Student: The target is an acylphosphatase from a Marinimicrobia bacterium, possibly just one domain of the protein, and the binder is a nanobody.

Target sequence: MKSQEQSISFRVTGKVQGVWFRAFTQDKASLKNVTGWVKNESDGSVIGEAEGVNSKIEEFISLLEKGSPNSNVEHVDIEVSSDLKGYNDFHIRH

Starting nanobody: DVQLVESGGGLVQAGGSLGLSCAASGTIYFTPNYGWYRQAPGKQREMVATSKVDGEIIYADSAKGRFTISRDNAKNTVYLQMNSLKPEDTAVYYCNYKLQVTRRQTLRYWGQGTQVTVSS

The two are predicted to dock like this:
Amino acid sequence: MKSQEQSISFRVTGKVQGVWFRAFTQDKASLKNVTGWVKNESDGSVIGEAEGVNSKIEEFISLLEKGSPNSNVEHVDIEVSSDLKGYNDFHIRH
Amino acid sequence: DVQLVESGGGLVQAGGSLGLSCAASGTIYFTPNYGWYRQAPGKQREMVATSKVDGEIIYADSAKGRFTISRDNAKNTVYLQMNSLKPEDTAVYYCNYKLQVTRRQTLRYWGQGTQVTVSS
């Protein structure tokens, strides 16, 4: 299978704020060579964008579903795009 | 690796008909839910019709009795037959392909859209 890159936007719901979820996400993104960003939303969800090789994005999504140790992930909603944004790192937005 | 391509849009007079199609390229391992959505200028994107994997079909009130969604799973293609078109149906029409990969993980794909313009 050819390694192609994809961009996703994600929304994670559940007990995902105040549990180090954004730090977890940044760490796992770095591990998988995934770039983008992650942010807490006022409705209690965590959102972001991620770009990388297809297989690494799939692994990254599985890690989001697993969540940080003290989190309780209820749902991961992913929108897939072929339009790469060109992020160079993975950072937390406030 | 999946891409959705809509076709069949164009200009039609009120009272006329158009058939839209949306084909997925690539290998699809799961039977998806398909949807047709539309977005008119200055408005939010709205659902028009949904064909669920379990066989349920849902139409927006604005589409009932005029539009028919159908699917060909062998071709990974979803269709929208639009009859009795009105100027209010003018919009960019998008197909949508929704996979439930795990009980807690949903992936959505969108096409690029096809313009439908209904003249009076």
């Amino acid at each position: 299978m050819k390694s192609q890159e994809q961009s996703i936007s994600f929304r994670v719901t559940g007990k995902v704020q105040g549990v180090w979820f954004r730090a977890f996400t940044q760490d796992k993104a770095s591990l998988k060579n995934v770039t983008g960003w992650v942010k807490n939303e006022s409705d209690g969800s965590v959102i972001g964008e991620a770009e990388g090789v297809n297989s690494k994005i799939e692994e990254f999504i599985s890690l989001l579903e697993k969540g940080s140790p003290n989190s309780n992930v209820e749902h991961v909603d992913i929108e897939v795009s072929s339009d790469l944004k060109g992020y160079n790192d993975f950072h937390i937005r406030h | 690796d999946v891409q959705l391509v809509e076709s069949g849009g164009g200009l039609v007079q009120a009272g006329g008909s158009l058939g839209l199609s949306c084909a997925a390229s690539g290998t699809i391992y799961f039977t998806p839910n398909y949807g047709w959505y539309r977005q008119a200028p200055g408005k939010q994107r709205e659902m028009v019709a949904t064909s669920k994997v379990d066989g349920e079909i849902i139409y927006a009130d604005s589409a009932k009795g005029r539009f028919t969604i159908s699917r060909d799973n062998a071709k990974n293609t979803v269709y929208l037959q639009m009859n009795s078109l009105k100027p209010e149906d003018t919009a960019v029409y998008y197909c949508n392909y929704k996979l439930q990969v795990t009980r807690r993980q949903t992936l959505r794909y969108w096409g690029q859209g096809t313009q439908v313009t209904v003249s009076s």

Where is the site?

Tutor: It spans a target helix carrying I61 and E65 and a neighbouring strand running from E74 to V80. Numbering is sequential along each chain, with no antibody scheme. All structures and effects on binding here are computed, and none is measured. Each variant is compared with the parent, the best design up to that point. The starting nanobody has no reliably predicted pose.

Student: What does Y109L, in the nanobody's CDR3, do?

Tutor: It ranks lower than the parent. Leucine keeps the position hydrophobic but gives up the aromatic ring and hydroxyl. Neither design settles into a dependable pose, so contacts cannot explain the drop.

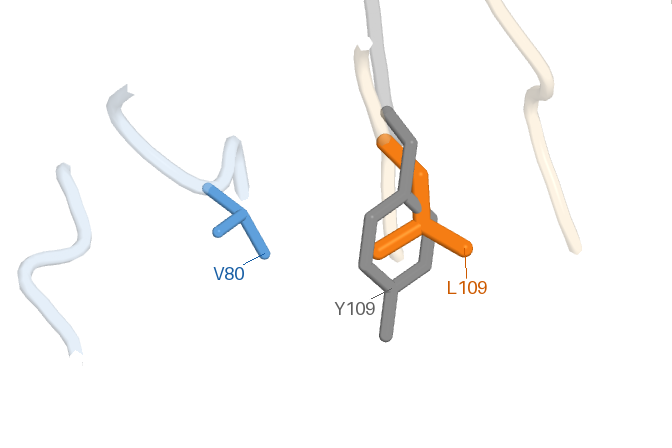
Y109L near target V80, with the old side chain in gray, the new one in orange and target residues in blue. These views use one predicted model apiece and draw its polar contacts as dashes; the text counts only contacts that most of the models share.

Student: And Y109T, with a smaller, polar side chain?

Tutor: This is expected to hurt as well, and the pose stays uncertain. Two quite different replacements fall short of tyrosine, which hints that its size or ring matters.

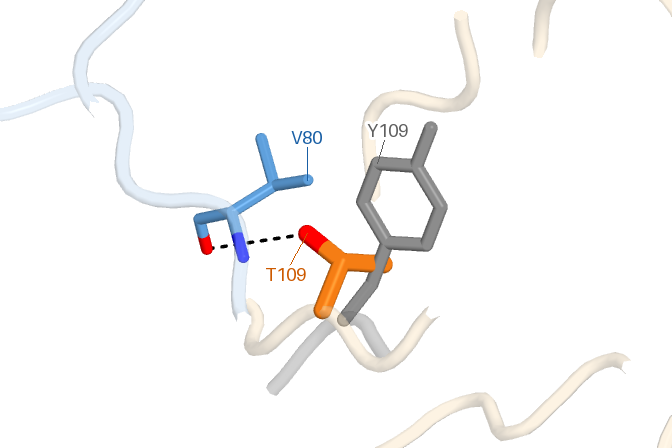
Y109T shown with target V80.

Student: What about L107Y, in the same loop?

Tutor: It ranks higher and becomes the parent. With leucine there is no trustworthy pose, whereas Y107 lies against target I78 and V80. A broad ring plausibly covers these hydrophobic strand residues well enough to help settle the loop.

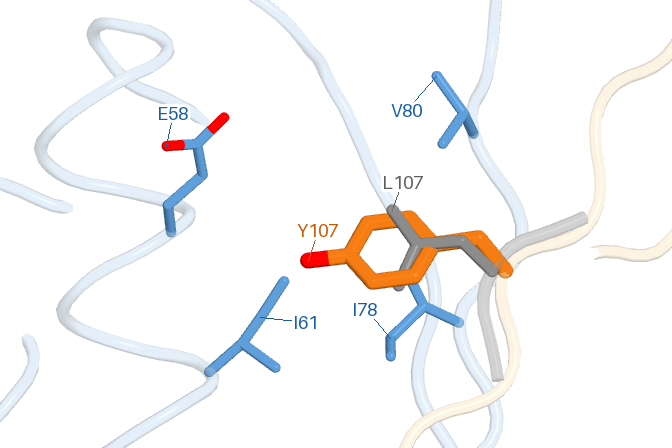
L107Y among target E58, I61, I78 and V80.

Student: How does Q105G, also in CDR3, fare?

Tutor: It ranks far lower. The parent's Q105 rests against I61 and E65 on the target helix and hydrogen bonds to E65. With glycine, the model no longer places the binder with confidence. Losing the side chain removes that support and probably makes the loop more flexible too.

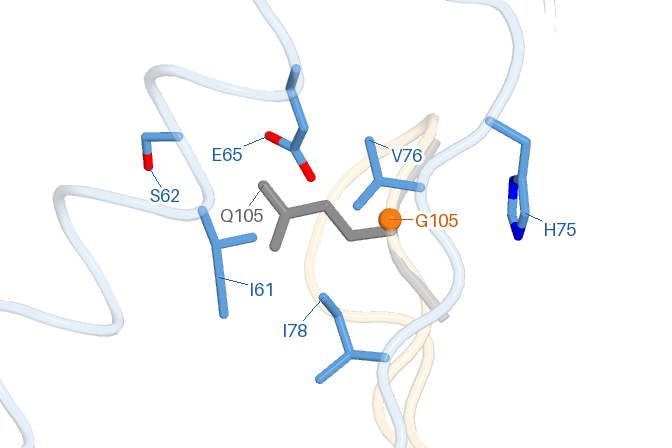
Q105G with target I61, S62, E65, H75, V76 and I78.

Student: What if the ring at 107 changes, as in Y107H?

Tutor: The ranking is about the same, so tyrosine stays. Histidine keeps the contact with target I78 but loses V80. Elsewhere, the backbone of binder R104 gains a hydrogen bond to target H75, while binder Q105 stops packing against E65. These changes may offset one another.

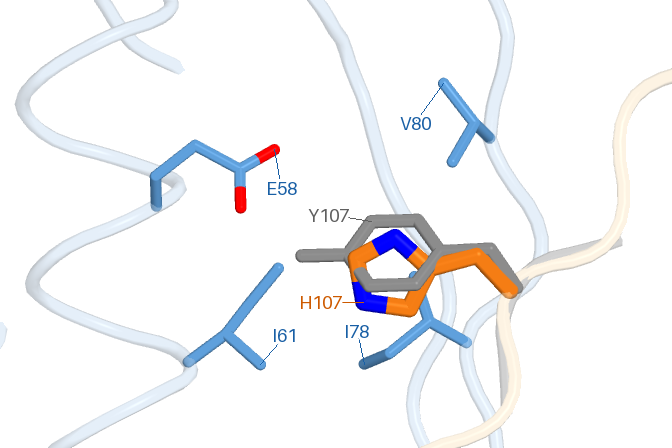
Y107H beside target E58, I61, I78 and V80.

Student: What happens with R104I in CDR3?

Tutor: No real change is predicted, and arginine stays. R104 lies against target E65 and E74, forms a salt bridge with E65 and hydrogen bonds to the backbone of V73. Isoleucine gives up those polar bonds but packs against all three residues. It keeps the backbone pairing with V76 and adds a backbone hydrogen bond to H75. The positive charge appears dispensable.

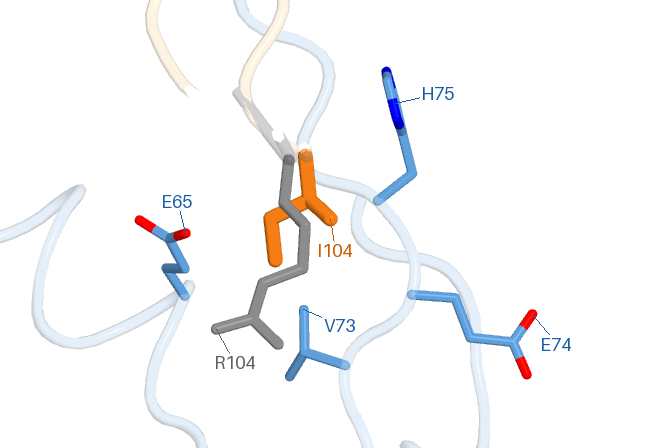
R104I with target E65, V73, E74 and H75.

Student: And Q105V?

Tutor: Valine is expected to help, and this variant is the new parent. Glutamine's hydrogen bond to target E65 and its contact with I61 go, and valine sits against E65 and V76. Binder T102 also comes to touch E65, while R104 loses its salt bridge with E65 and R108 its packing on E79.

Given the glycine result, I infer that this position wants a side chain filling the space between helix and strand, and that it need not be polar. Valine's branched shape also suits an extended backbone.

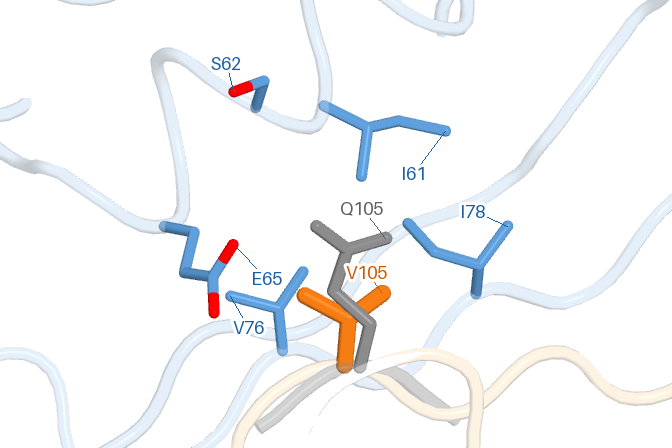
Q105V among target I61, S62, E65, V76 and I78.

Student: What does L99V do, earlier in CDR3?

Tutor: It ranks higher and is carried forward. Neither leucine nor valine has a consistent contact with the target, so the interface does not explain the gain. An effect on the loop's own shape is possible.

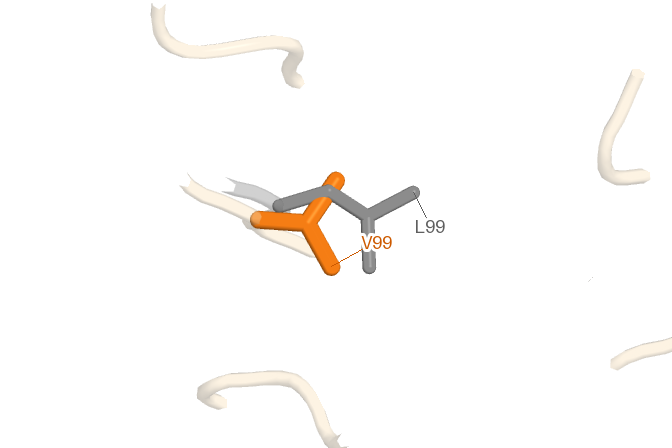
L99V, with no target residue near enough to draw.

Student: How about R108S, further along the loop?

Tutor: It comes out level with the parent, which keeps its arginine. Both residues form backbone hydrogen bonds with the backbone of target I78 and V80. That is the way neighbouring β-strands pair, and serine can do it as well as arginine.

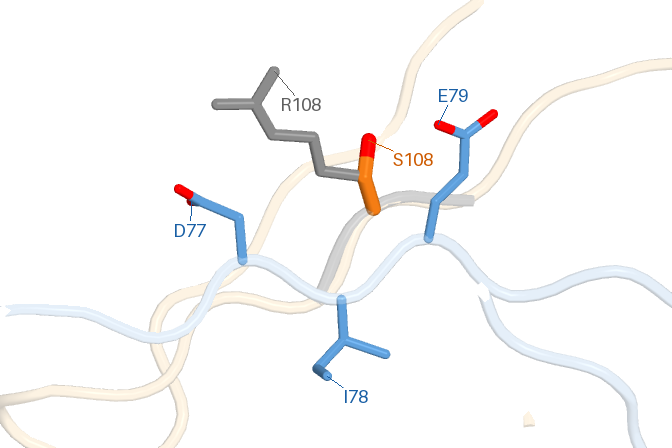
R108S alongside target D77, I78 and E79.

Student: Q100K adds a positive charge to CDR3. What is the result?

Tutor: The ranking hardly moves, and glutamine stays. The site is rich in acidic residues, but neither side chain at 100 makes lasting contact with the target. An added charge here brings no evident benefit.

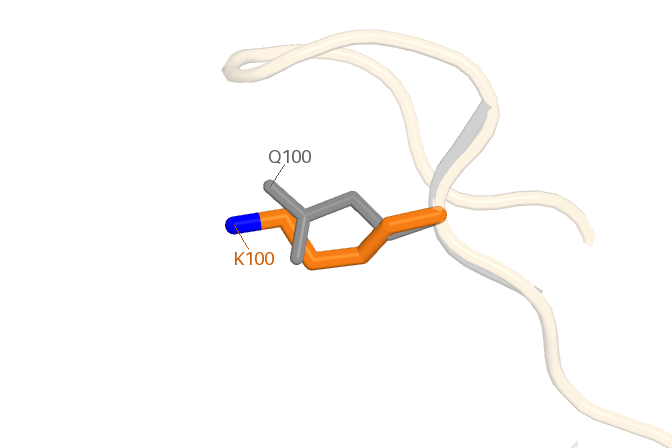
Q100K, with no target residue close enough to show.

Student: What about R104Y?

Tutor: That substitution is expected to hurt. Tyrosine retains the packing against target E65 and E74 and the backbone bonds to H75 and V76, but loses arginine's hydrogen bond to the V73 backbone. Isoleucine lost that bond without penalty in an earlier parent, so the likelier cause is a bulky, rigid ring fitting poorly between the glutamates.

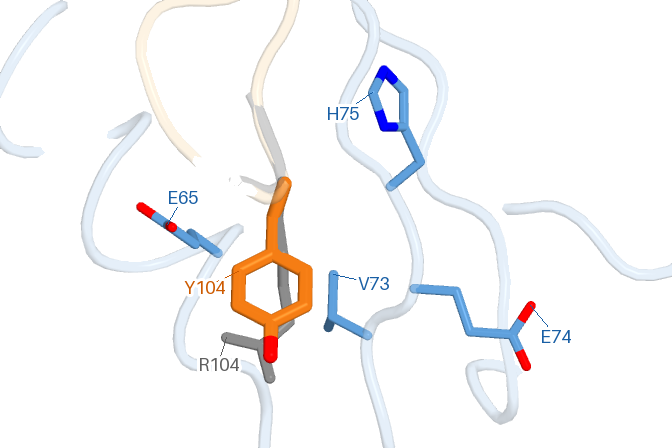
R104Y beside target E65, V73, E74 and H75.

Student: And R104V?

Tutor: It ranks about even with the parent and is not adopted. Valine has the same listed partners as tyrosine: packing on target E65 and E74, backbone bonds to H75 and V76, and no bond to V73. The contacts therefore cannot separate them, which points toward side-chain shape as the difference.

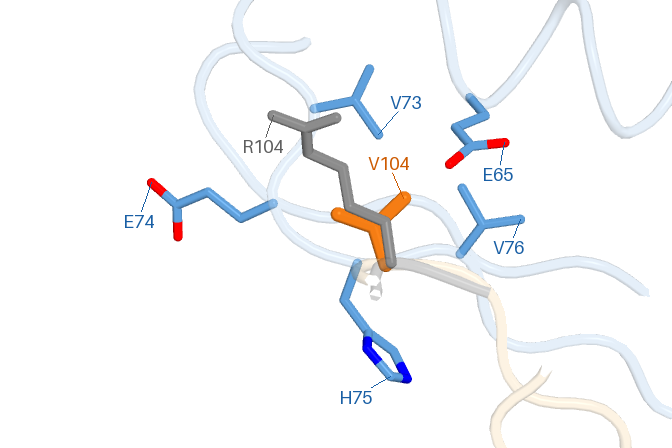
R104V with target E65, V73, E74, H75 and V76.

Student: What happens when R104F and T106S come together in CDR3?

Tutor: The pair ranks lower. Phenylalanine, like tyrosine, loses the bond to target V73 and keeps arginine's other contacts. Serine preserves threonine's hydrogen bond to H75 and its backbone pairing with V76 and I78, and adds a hydrogen bond to D77. The drop fits a dislike of rings at 104, but serine also lacks threonine's branching, and neither substitution is tested alone.

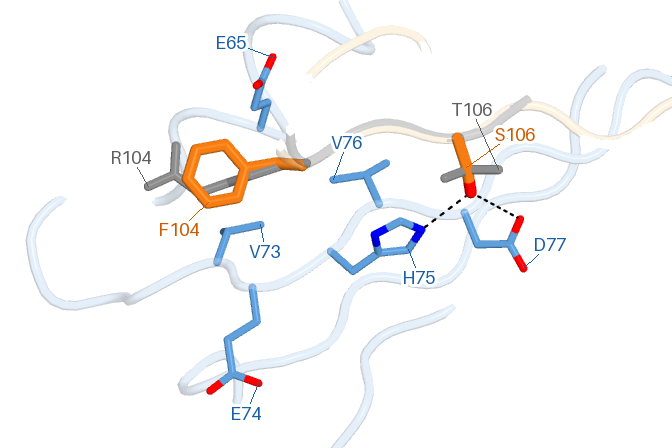
R104F and T106S with target E65, V73, E74, H75, V76 and D77.

Student: What of Y29T in CDR1 together with I57T in CDR2?

Tutor: Together they are expected to help, and both enter the parent. Each swaps a larger, more hydrophobic side chain for a small polar one. Neither position holds a stable contact with the target before or after, so the gain is unexplained and cannot be assigned to either one.

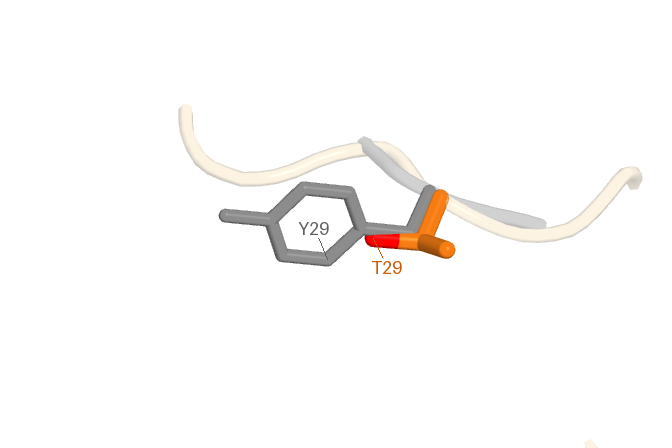
Y29T, with no target residue within drawing range.

Student: How does Y107F compare?

Tutor: The two rank about equally, and tyrosine remains. In this parent Y107 reaches target I61 on the helix as well as I78 and V80, and phenylalanine touches the same residues. The ring seems to do the work on this hydrophobic patch, with little need for the hydroxyl.

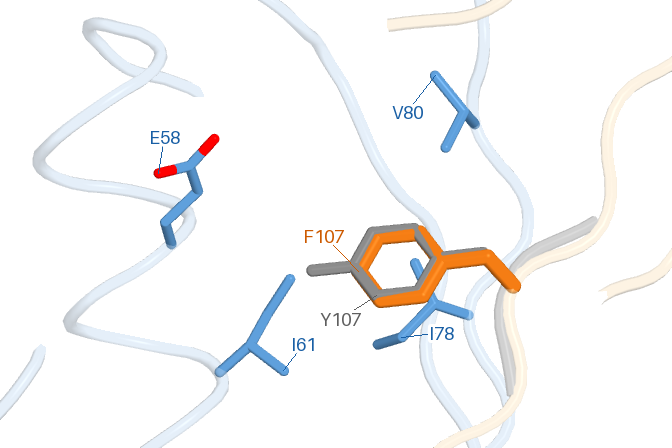
Y107F among target E58, I61, I78 and V80.

Student: And R108K?

Tutor: It is expected neither to help nor to hurt, so the parent stands. R108 now forms a salt bridge with target E79. Lysine keeps that bridge and the backbone pairing with I78 and V80, and also packs against E79. Either basic side chain suits this neighbour.

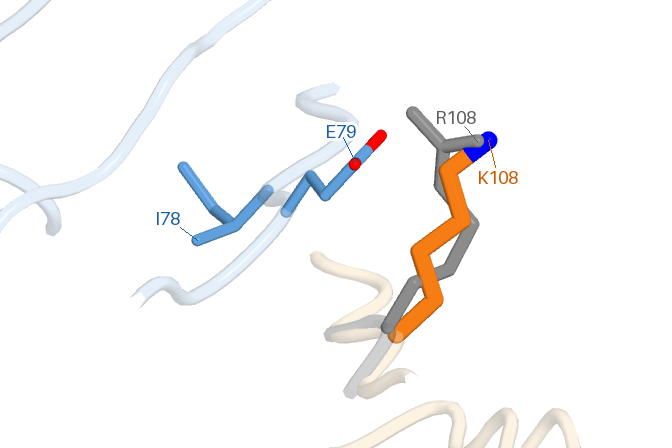
R108K next to target I78 and E79.

Student: What does R108S do in this parent?

Tutor: Again the ranking is essentially unchanged, and arginine is retained. Serine loses the salt bridge with target E79, while the backbone bonds to I78 and V80 persist. The bridge seems to add little, perhaps because water competes for both charges.

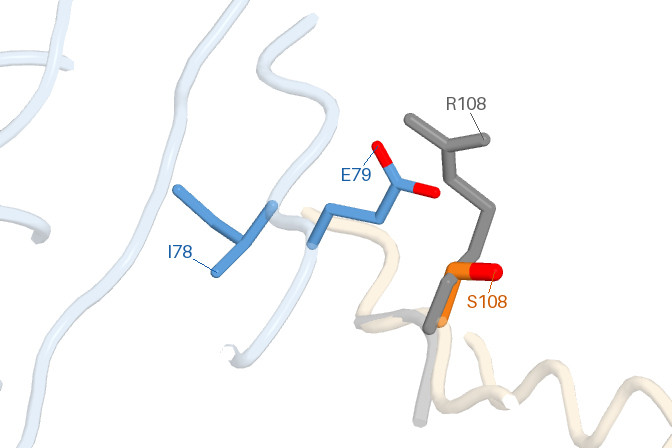
R108S next to target I78 and E79.

Student: What about R103H in CDR3?

Tutor: It ties with the parent, near enough, and is not kept. Arginine and histidine both only graze target H75, so there is probably little to gain or lose.

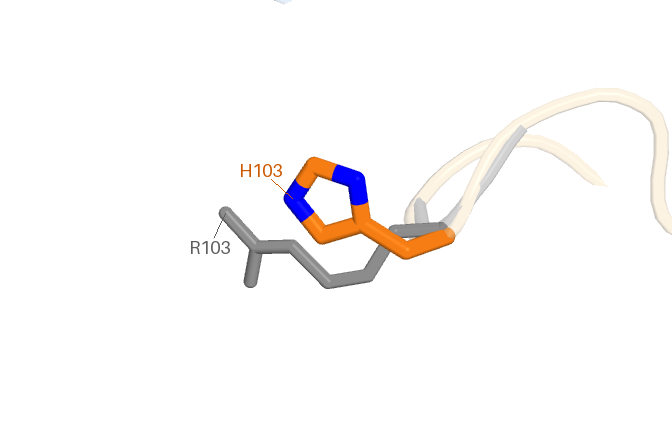
R103H, with no target residue near enough to appear.

Student: And Y109S?

Tutor: Serine ranks lower. Y109 leans on target V80, whereas serine has no persistent contact. Leucine and threonine also fell short before there was a clear pose, so a large aromatic side chain seems preferred, plausibly to cover V80.

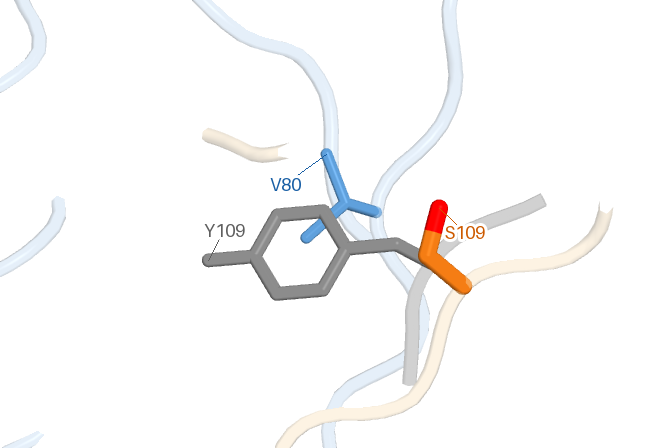
Y109S beside target V80.

Student: Which design is best overall?

Tutor: The one carrying Y29T, I57T, L99V, Q105V and L107Y. It ranks far higher than the start and has a confidently predicted interface, though whether it really binds is unknown.

Its sequence: DVQLVESGGGLVQAGGSLGLSCAASGTITFTPNYGWYRQAPGKQREMVATSKVDGETIYADSAKGRFTISRDNAKNTVYLQMNSLKPEDTAVYYCNYKVQVTRRVTYRYWGQGTQVTVSS

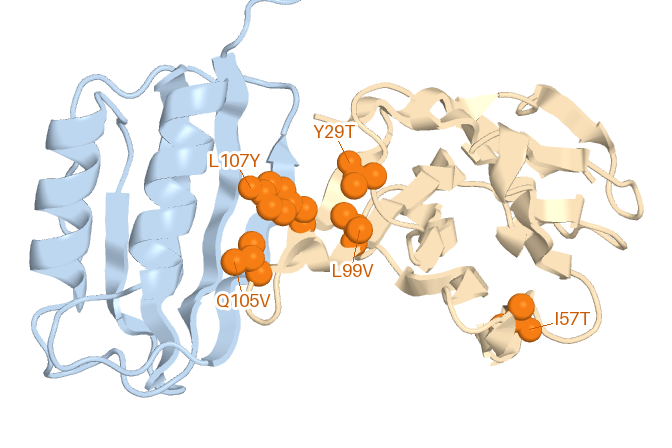
The whole final complex, with the target in pale blue, the binder in pale orange and side chains that differ from the start as orange spheres.

Student: So what does this target want from a binder?

Tutor: The predictions favor a CDR3 that lies along the target's strand, with binder 104, 106 and 108 pairing backbone to backbone with V76, I78 and V80. They favor an aromatic ring at 107 over target I61, I78 and V80: tyrosine and phenylalanine are equivalent, and histidine holds level in an earlier parent. They also favor compact, hydrophobic valine at 105 against E65 and V76, and tyrosine at 109 against V80.

In the model, binder T102 hydrogen bonds to target E65, T106 to H75 and framework W110 to E79, though none is tested alone. Charge looks optional, since 104 accepts arginine, isoleucine or valine and 108 accepts arginine, lysine or serine. Away from the interface, valine at 99 and the threonine pair at 29 and 57 are favored for unclear reasons.

The predictions argue against glycine at 105 above all, and against leucine, threonine or serine at 109. They also disfavor tyrosine at 104, and possibly aromatic rings there in general.